Designing a minibinder for an FkbM family methyltransferase

The target is an FkbM family methyltransferase from Acetobacteraceae, or possibly one domain of it. The site consists largely of loops and mixes acidic, basic and aromatic side chains.

Target sequence: MSLANRLSLLTLEDFIACHDRVELEAAIRARCQSVAVDPQTILCRILGRYKFFVDCRDQGLAPHLMLDGYWEYWVSDFIWRNVKPGETVADIGANLGYYTVLLADLVGPGGRVMAFEPNPRLFDLLQRNVAINGFSRWANCHAKAVAAKSGEWLNFRALVTDPKNGALSPAASDRQPDPDHIELAVETQAFDDLSVGPISFLKIDVEGAEEALWSGLQQTIARNPNIKILLEFNSFRCRAPERMIAEMAELFPLRKLDYDAVVRSTDAAHLLRDPEDTMLYLSRTDPVDFSTPSSF

Starting minibinder, 85 residues: HDDRSDRYEEIERELRKLSKQLRDIRDFFRKNGDRNSEEYRRLIKKFYRDLKYLRYLIERYFGYRNNEFHYRYYRFYYNIRYFAR

Backbone model:
Amino acid sequence: MSLANRLSLLTLEDFIACHDRVELEAAIRARCQSVAVDPQTILCRILGRYKFFVDCRDQGLAPHLMLDGYWEYWVSDFIWRNVKPGETVADIGANLGYYTVLLADLVGPGGRVMAFEPNPRLFDLLQRNVAINGFSRWANCHAKAVAAKSGEWLNFRALVTDPKNGALSPAASDRQPDPDHIELAVETQAFDDLSVGPISFLKIDVEGAEEALWSGLQQTIARNPNIKILLEFNSFRCRAPERMIAEMAELFPLRKLDYDAVVRSTDAAHLLRDPEDTMLYLSRTDPVDFSTPSSF
Amino acid sequence: HDDRSDRYEEIERELRKLSKQLRDIRDFFRKNGDRNSEEYRRLIKKFYRDLKYLRYLIERYFGYRNNEFHYRYYRFYYNIRYFAR
Repeated sequence: MSLANRLSLLTLEDFIACHDRVELEAAIRARCQSVAVDPQTILCRILGRYKFFVDCRDQGLAPHLMLDGYWEYWVSDFIWRNVKPGETVADIGANLGYYTVLLADLVGPGGRVMAFEPNPRLFDLLQRNVAINGFSRWANCHAKAVAAKSGEWLNFRALVTDPKNGALSPAASDRQPDPDHIELAVETQAFDDLSVGPISFLKIDVEGAEEALWSGLQQTIARNPNIKILLEFNSFRCRAPERMIAEMAELFPLRKLDYDAVVRSTDAAHLLRDPEDTMLYLSRTDPVDFSTPSSF
Repeated sequence: HDDRSDRYEEIERELRKLSKQLRDIRDFFRKNGDRNSEEYRRLIKKFYRDLKYLRYLIERYFGYRNNEFHYRYYRFYYNIRYFAR
């Protein structure tokens, strides 16, 4: 019996045991529902399993979650194959909490999720998405931008119609107001300043703050030799991409997660030349990816 | 050779054009280009025209079905706005 024909919601085992992406996408899509809960908020079902609030003004991400029930299938696939019960993990740039909710379910009540999202509009939805799925006891949300130093206040700029792509900006003194954008001050957090135990996994998507985040992560990497990191990287957003790439290559093999959910080697020349984003896999360990044979 | 393979190649060709245009914009700034210049305006206008055509092709071939091409479109859309500030 196909997953799409079952009446029950999908389980974590359904994700992990999947050998057919088209079948799983169809099963997730078959379980999509949407209801308006107030003038700006729609409640939908994501991944065929979780309740999820989206902003109806969001013209980018929300329609895909409402109609298809998933985002970045290849990243979702990597996460459910590599995040285990009891682990401590972080979602840095958590947005609405799509990955925060998935991570919270995967690690379970014996684990811990730390989610960071500086945009107050997104942060409100992030907290609600964690709470409506019952994950608030072990998934903690922080309204902060992860950067080089804790306790600073930096300008944050986002489109009114696409808040998920907000970014830290340089000093705002040179700018005129722009009605298509929200600008506000956000508090920073260096990840190295957190008092946490062992960390197994980081998902990082911080839209222009990658270098600052990287500089504040070095002690965490040193303390966690088997850490696995997904980092959305684009050299065109970096001030000194050659230096950051060299520092990453000193610590890790340069690898990327491709759109087929397979991790492949890359190199500095490719990363410097490519104007498209690359989902880097940074770890001293090998991943379980979609090409990995199932074991008994 | 089938129509699905042709659709994918057409979209990949448009993505390569947009990638080249982003590299041209980066190179413009590396040569101390002025964002108020007519040359910059021409680069940005061409990028947005080709981006609109890419969106048209993706919608024509896939509708709103979520896939890597919708994601890549949104990343080009975001990245030019970040660079063009």

All structures and outcomes here are computed predictions, and none has been confirmed by experiment.

1. Binder Asn67, in a loop, has no stable contact, while Tyr71 in helix 3 rests against target Glu72, Trp74 and Tyr259 and hydrogen-bonds to Glu232. In what direction, if any, would N67Q with Y71R move binding? Predicted binding stays put, and the parent sequence stands. Gln67 hydrogen-bonds to target Asp68, and Arg71 forms salt bridges with target Glu72 and Glu232. Binder Asn66 loses contacts, perhaps cancelling these gains.

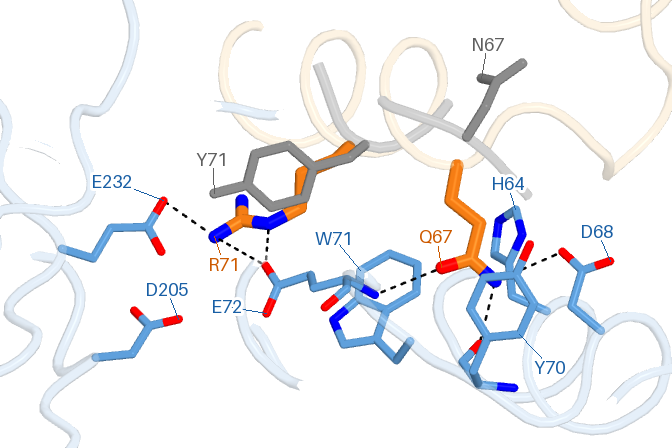
Y71R and N67Q near target Asp68, Glu72 and Glu232, with old side chains gray, new ones orange and target residues blue. Each close-up shows one of several predicted models, with close polar atoms joined by dashes; the text goes by what most predictions agree on, which may be fewer bonds.

2. In binder helix 3, Tyr78 touches target Asn165 and Glu207, Asn79 hydrogen-bonds to target Arg237 and Asp277, and Arg81 meets target Leu159. Is the Y78M, N79A, R81A variant worse at binding than the parent sequence? Yes, it is predicted to be far worse and is dropped. Met78 only grazes the target, and neither alanine holds a contact. Losing Asn79's hydrogen bonds is a plausible cause, though no swap is isolated.

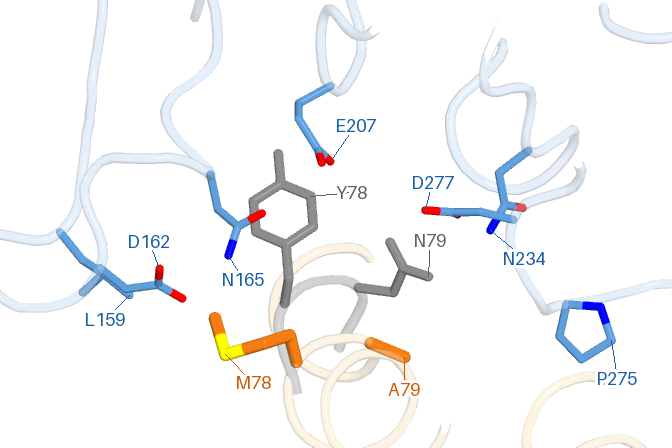
Y78M and N79A with target Asn165, Glu207 and Asp277.

3. Binder Arg75, in helix 3, forms salt bridges with target Glu207, Glu232 and Asp277, while binder Tyr71 and Asn79 hydrogen-bond to the same acidic cluster. Are Y71M, R75H and N79Y likely to hurt the interaction? Yes, they are predicted to hurt it and are discarded. The binder shifts, with Met71 against target Trp71 and Trp74, His75 hydrogen-bonded to target Glu276, and Tyr79 against target Phe236. A mostly neutral histidine probably compensates the cluster's charge poorly.

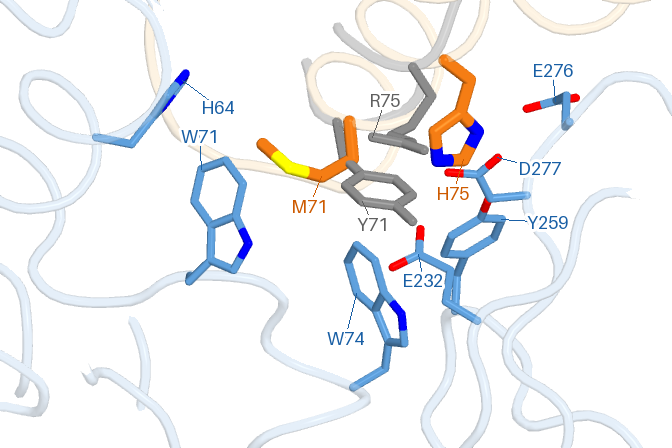
R75H and Y71M with target Trp71, Trp74, Glu276 and Asp277.

4. Binder Arg75 engages the acidic cluster, Arg81 touches target Leu159, and Phe83, late in helix 3, meets target Phe236. What is the net effect of R75Q, R81I and F83Y? A large net loss in predicted binding, so the parent sequence stays. Gln75 merely touches target Asp277, Ile81 brushes target Leu159, and Tyr83 adds a hydrogen bond to the target backbone at Phe236. That bond seems a poor exchange for the salt bridges.

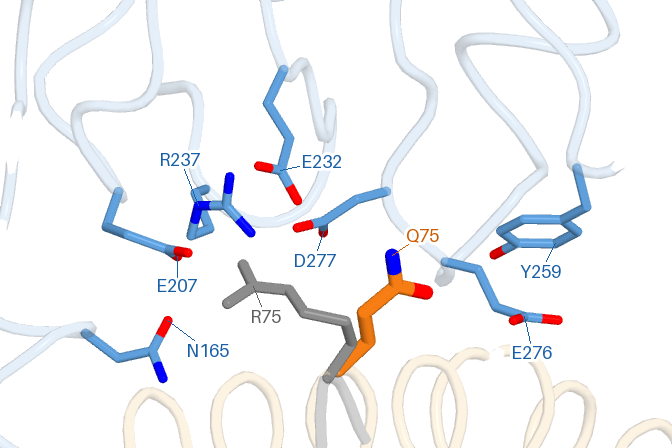
R75Q with target Glu207, Glu232 and Asp277.

5. Binder Arg26, in helix 1, touches target Phe236 and hydrogen-bonds to the backbone of Leu272, while the binder's loop residue Tyr64 only skims the target. Which way, if any, would R26M and Y64H move binding? Neither way in the prediction, and they are not kept. Met26 still touches target Phe236, and His64 remains peripheral, suggesting that the backbone hydrogen bond is dispensable.

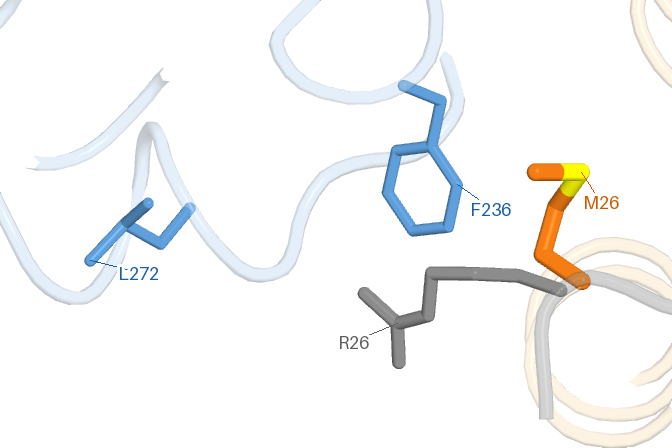
R26M with target Phe236 and Leu272.

6. Along binder helix 3, His70 touches target His64, Arg72 meets target Tyr259 and pairs with Glu276, and Asn79 links target Arg237 and Asp277. Is the H70N, R72Y, N79D variant worse at binding than the parent sequence? Yes, it is computed to be far worse and is set aside. The binder cannot be placed reliably, so its new contacts are unknown. Removing a positive charge and adding a negative one near target Glu276 and Asp277 may be responsible.

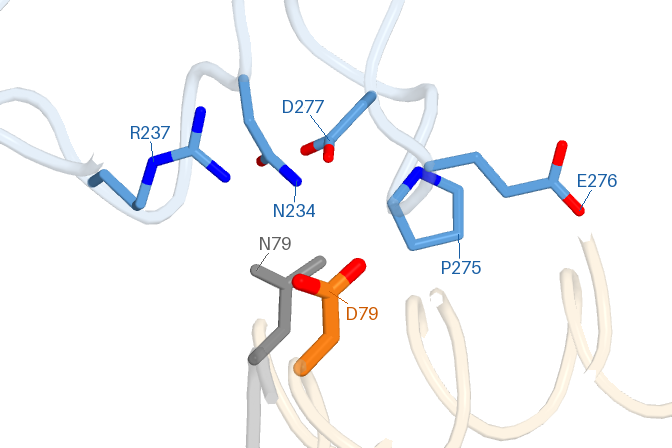
N79D with target Arg237, Glu276 and Asp277.

7. Binder Arg75 pairs with the acidic cluster, and its neighbor Phe76 leans on target Glu276. Are R75W and F76Y likely to hurt the interaction? Yes, modelled binding falls sharply, and neither swap is retained. The binder repositions, with Trp75 hydrogen-bonding to target Asp277 and Tyr76 to target Glu276. A bulky, uncharged ring probably makes a poor substitute for a flexible cation among these carboxylates.

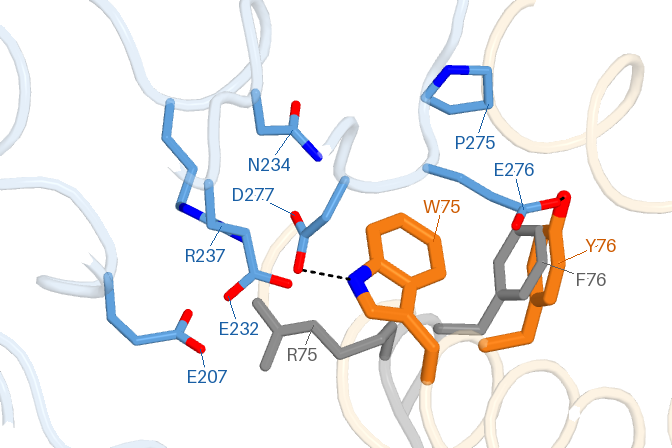
R75W and F76Y with target Pro275, Glu276 and Asp277.

8. The binder's loop residue Asn66 nestles against target His64, Asp68, Tyr70 and Trp71, while binder Glu68 in helix 3 touches target Trp74 and Tyr259. What is the net effect of N66Y and E68L? Essentially none on predicted binding, so the parent sequence remains. Both new side chains keep the same neighbors, although Tyr66 lacks the hydrogen bonds to target Tyr70. Packing may matter more than polarity here.

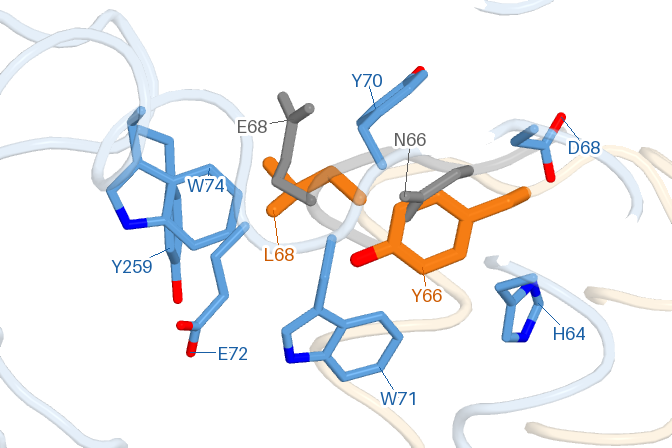
N66Y and E68L with target His64, Tyr70, Trp74 and Tyr259.

9. Binder Ser19, in helix 1, touches target Pro275, Arg75 pairs with the acidic cluster, and Tyr78 lies against target Asn165 and Glu207. In what direction, if any, would S19K, R75K and Y78S move binding? Upward, by prediction, and this variant becomes the parent sequence. Lys19 forms salt bridges with target Asp274 and Glu276, Lys75 preserves those with the cluster, and Ser78 hydrogen-bonds to target Glu207. Binder Arg81 and Tyr82 now also engage Glu207. The smaller serine may let them approach, but credit cannot be assigned to one swap.

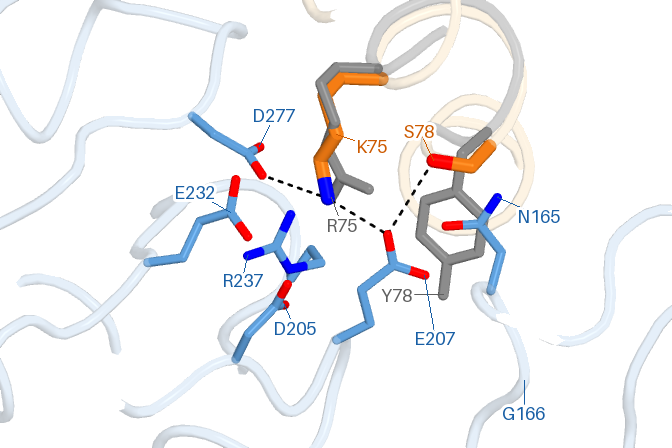
R75K and Y78S with target Asn165, Glu207, Glu232 and Asp277.

10. Binder Leu22, in helix 1, touches target Pro275, Glu68 meets target Trp74 and Tyr259, and Tyr82 in helix 3 hydrogen-bonds to the backbone of target Glu207. Is the L22S, E68M, Y82R variant worse at binding than the parent sequence? No, they are predicted to be comparable, and nothing is adopted. Ser22 and Met68 keep those contacts, and Arg82 adds a salt bridge with target Glu207. Losses elsewhere, including binder Lys19's bridge to target Asp274, may offset it.

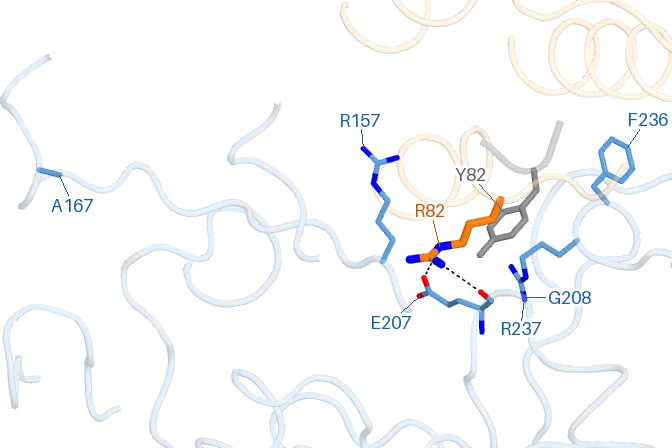
Y82R with target Glu207, Gly208 and Arg237.

11. Binder Lys19 pairs with target Asp274 and Glu276, and binder Phe76 touches the latter. Are K19F and F76I likely to hurt the interaction? No, it is expected to stay about the same, and the parent sequence is kept. Phe19 lies against target Pro275 and Glu276, while Ile76 makes no lasting contact. Lys19's salt bridges therefore seem inessential.

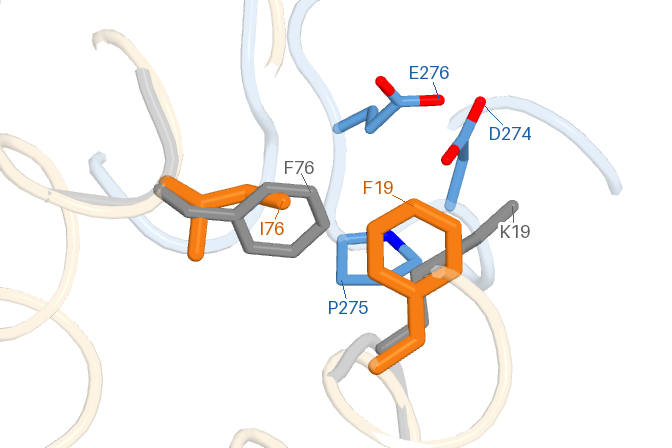
K19F and F76I with target Asp274, Pro275 and Glu276.

12. Binder Arg81 pairs with target Glu207, Tyr82 hydrogen-bonds to that residue's backbone, and Phe83 rests on target Phe236 and Pro275. What is the net effect of R81D, Y82H and F83M? A net loss in computed binding, so the variant is dropped. Asp81 and Met83 hardly reach the target, and His82 retains only target Arg237. Lost bonds to Glu207 and reduced aromatic packing could both contribute.

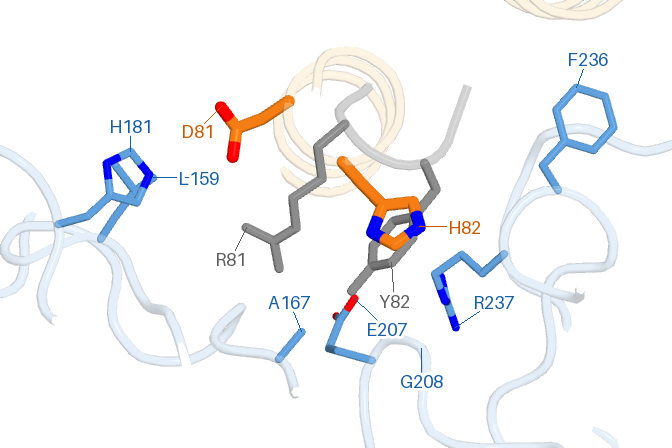
Y82H and R81D with target His181, Glu207 and Arg237.

13. Binder Arg23, in helix 1, touches target Phe236 and Pro275 and hydrogen-bonds to the backbone of Arg273, while binder Tyr64 makes only glancing contact. Which way, if any, would R23I and Y64F move binding? Predicted binding moves upward, making this variant the parent sequence. Ile23 keeps only target Phe236, and Phe64 stays marginal. The contacts do not explain the gain, though a nonpolar side chain may suit Phe236 better.

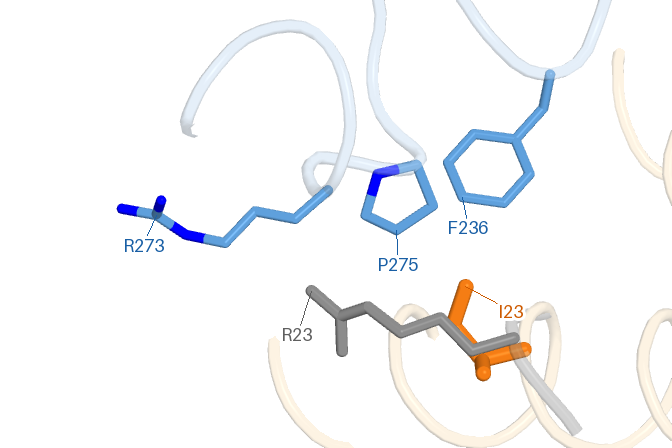
R23I with target Phe236, Arg273 and Pro275.

14. Binder Leu22 touches target Pro275, while binder Asn67 and Tyr77, the latter in helix 3, have no stable partners. Is the L22F, N67Q, Y77E variant worse at binding than the parent sequence? Yes, it is predicted to be worse and is not kept. Phe22 adds contact with target Phe236, and Gln67 again engages target Asp68 as binder Asn66 loses contacts. Glu77 sits near the similarly charged target Asp162. Since N67Q is tolerated in variant 1, this repulsion or Phe22's bulk is the likelier cause.

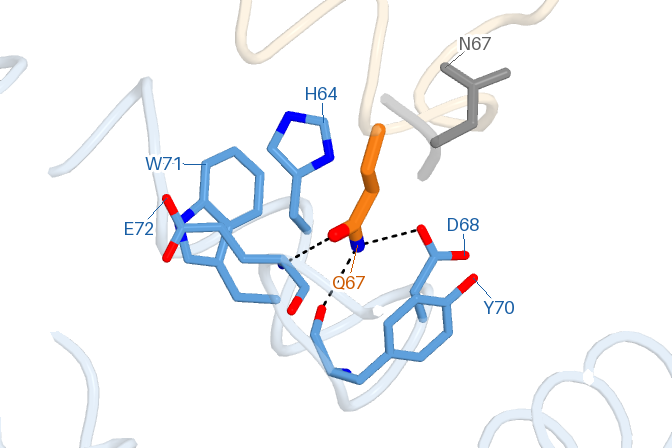
N67Q with target Asp68, Tyr70, Trp71 and Glu72.

The best design overall is variant 13, which carries S19K, R23I, Y64F, R75K and Y78S and has a confidently predicted interface.

Final sequence: HDDRSDRYEEIERELRKLKKQLIDIRDFFRKNGDRNSEEYRRLIKKFYRDLKYLRYLIERYFGFRNNEFHYRYYKFYSNIRYFAR

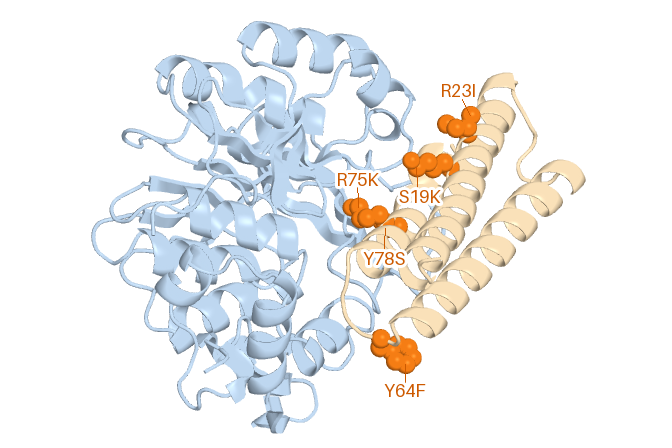
The whole final complex, with the target pale blue, the binder pale orange and side chains that differ from the start as orange spheres.

The predictions favor a binder whose helix 3 complements the target's acidic cluster. That means lysine or arginine at binder position 75 and asparagine at 79, which can hydrogen-bond to both target Arg237 and Asp277. Binder Ser78, Arg81 and tyrosine or arginine at 82 suit target Glu207, while nonpolar Ile23 and Phe83 suit target Phe236. Binder positions 19, 26, 66 and 68 appear more permissive. Although the swaps come in groups, the predictions argue against uncharged residues at 75, replacing Asn79 or Arg81, and adding acidic side chains at binder positions 77, 79 or 81.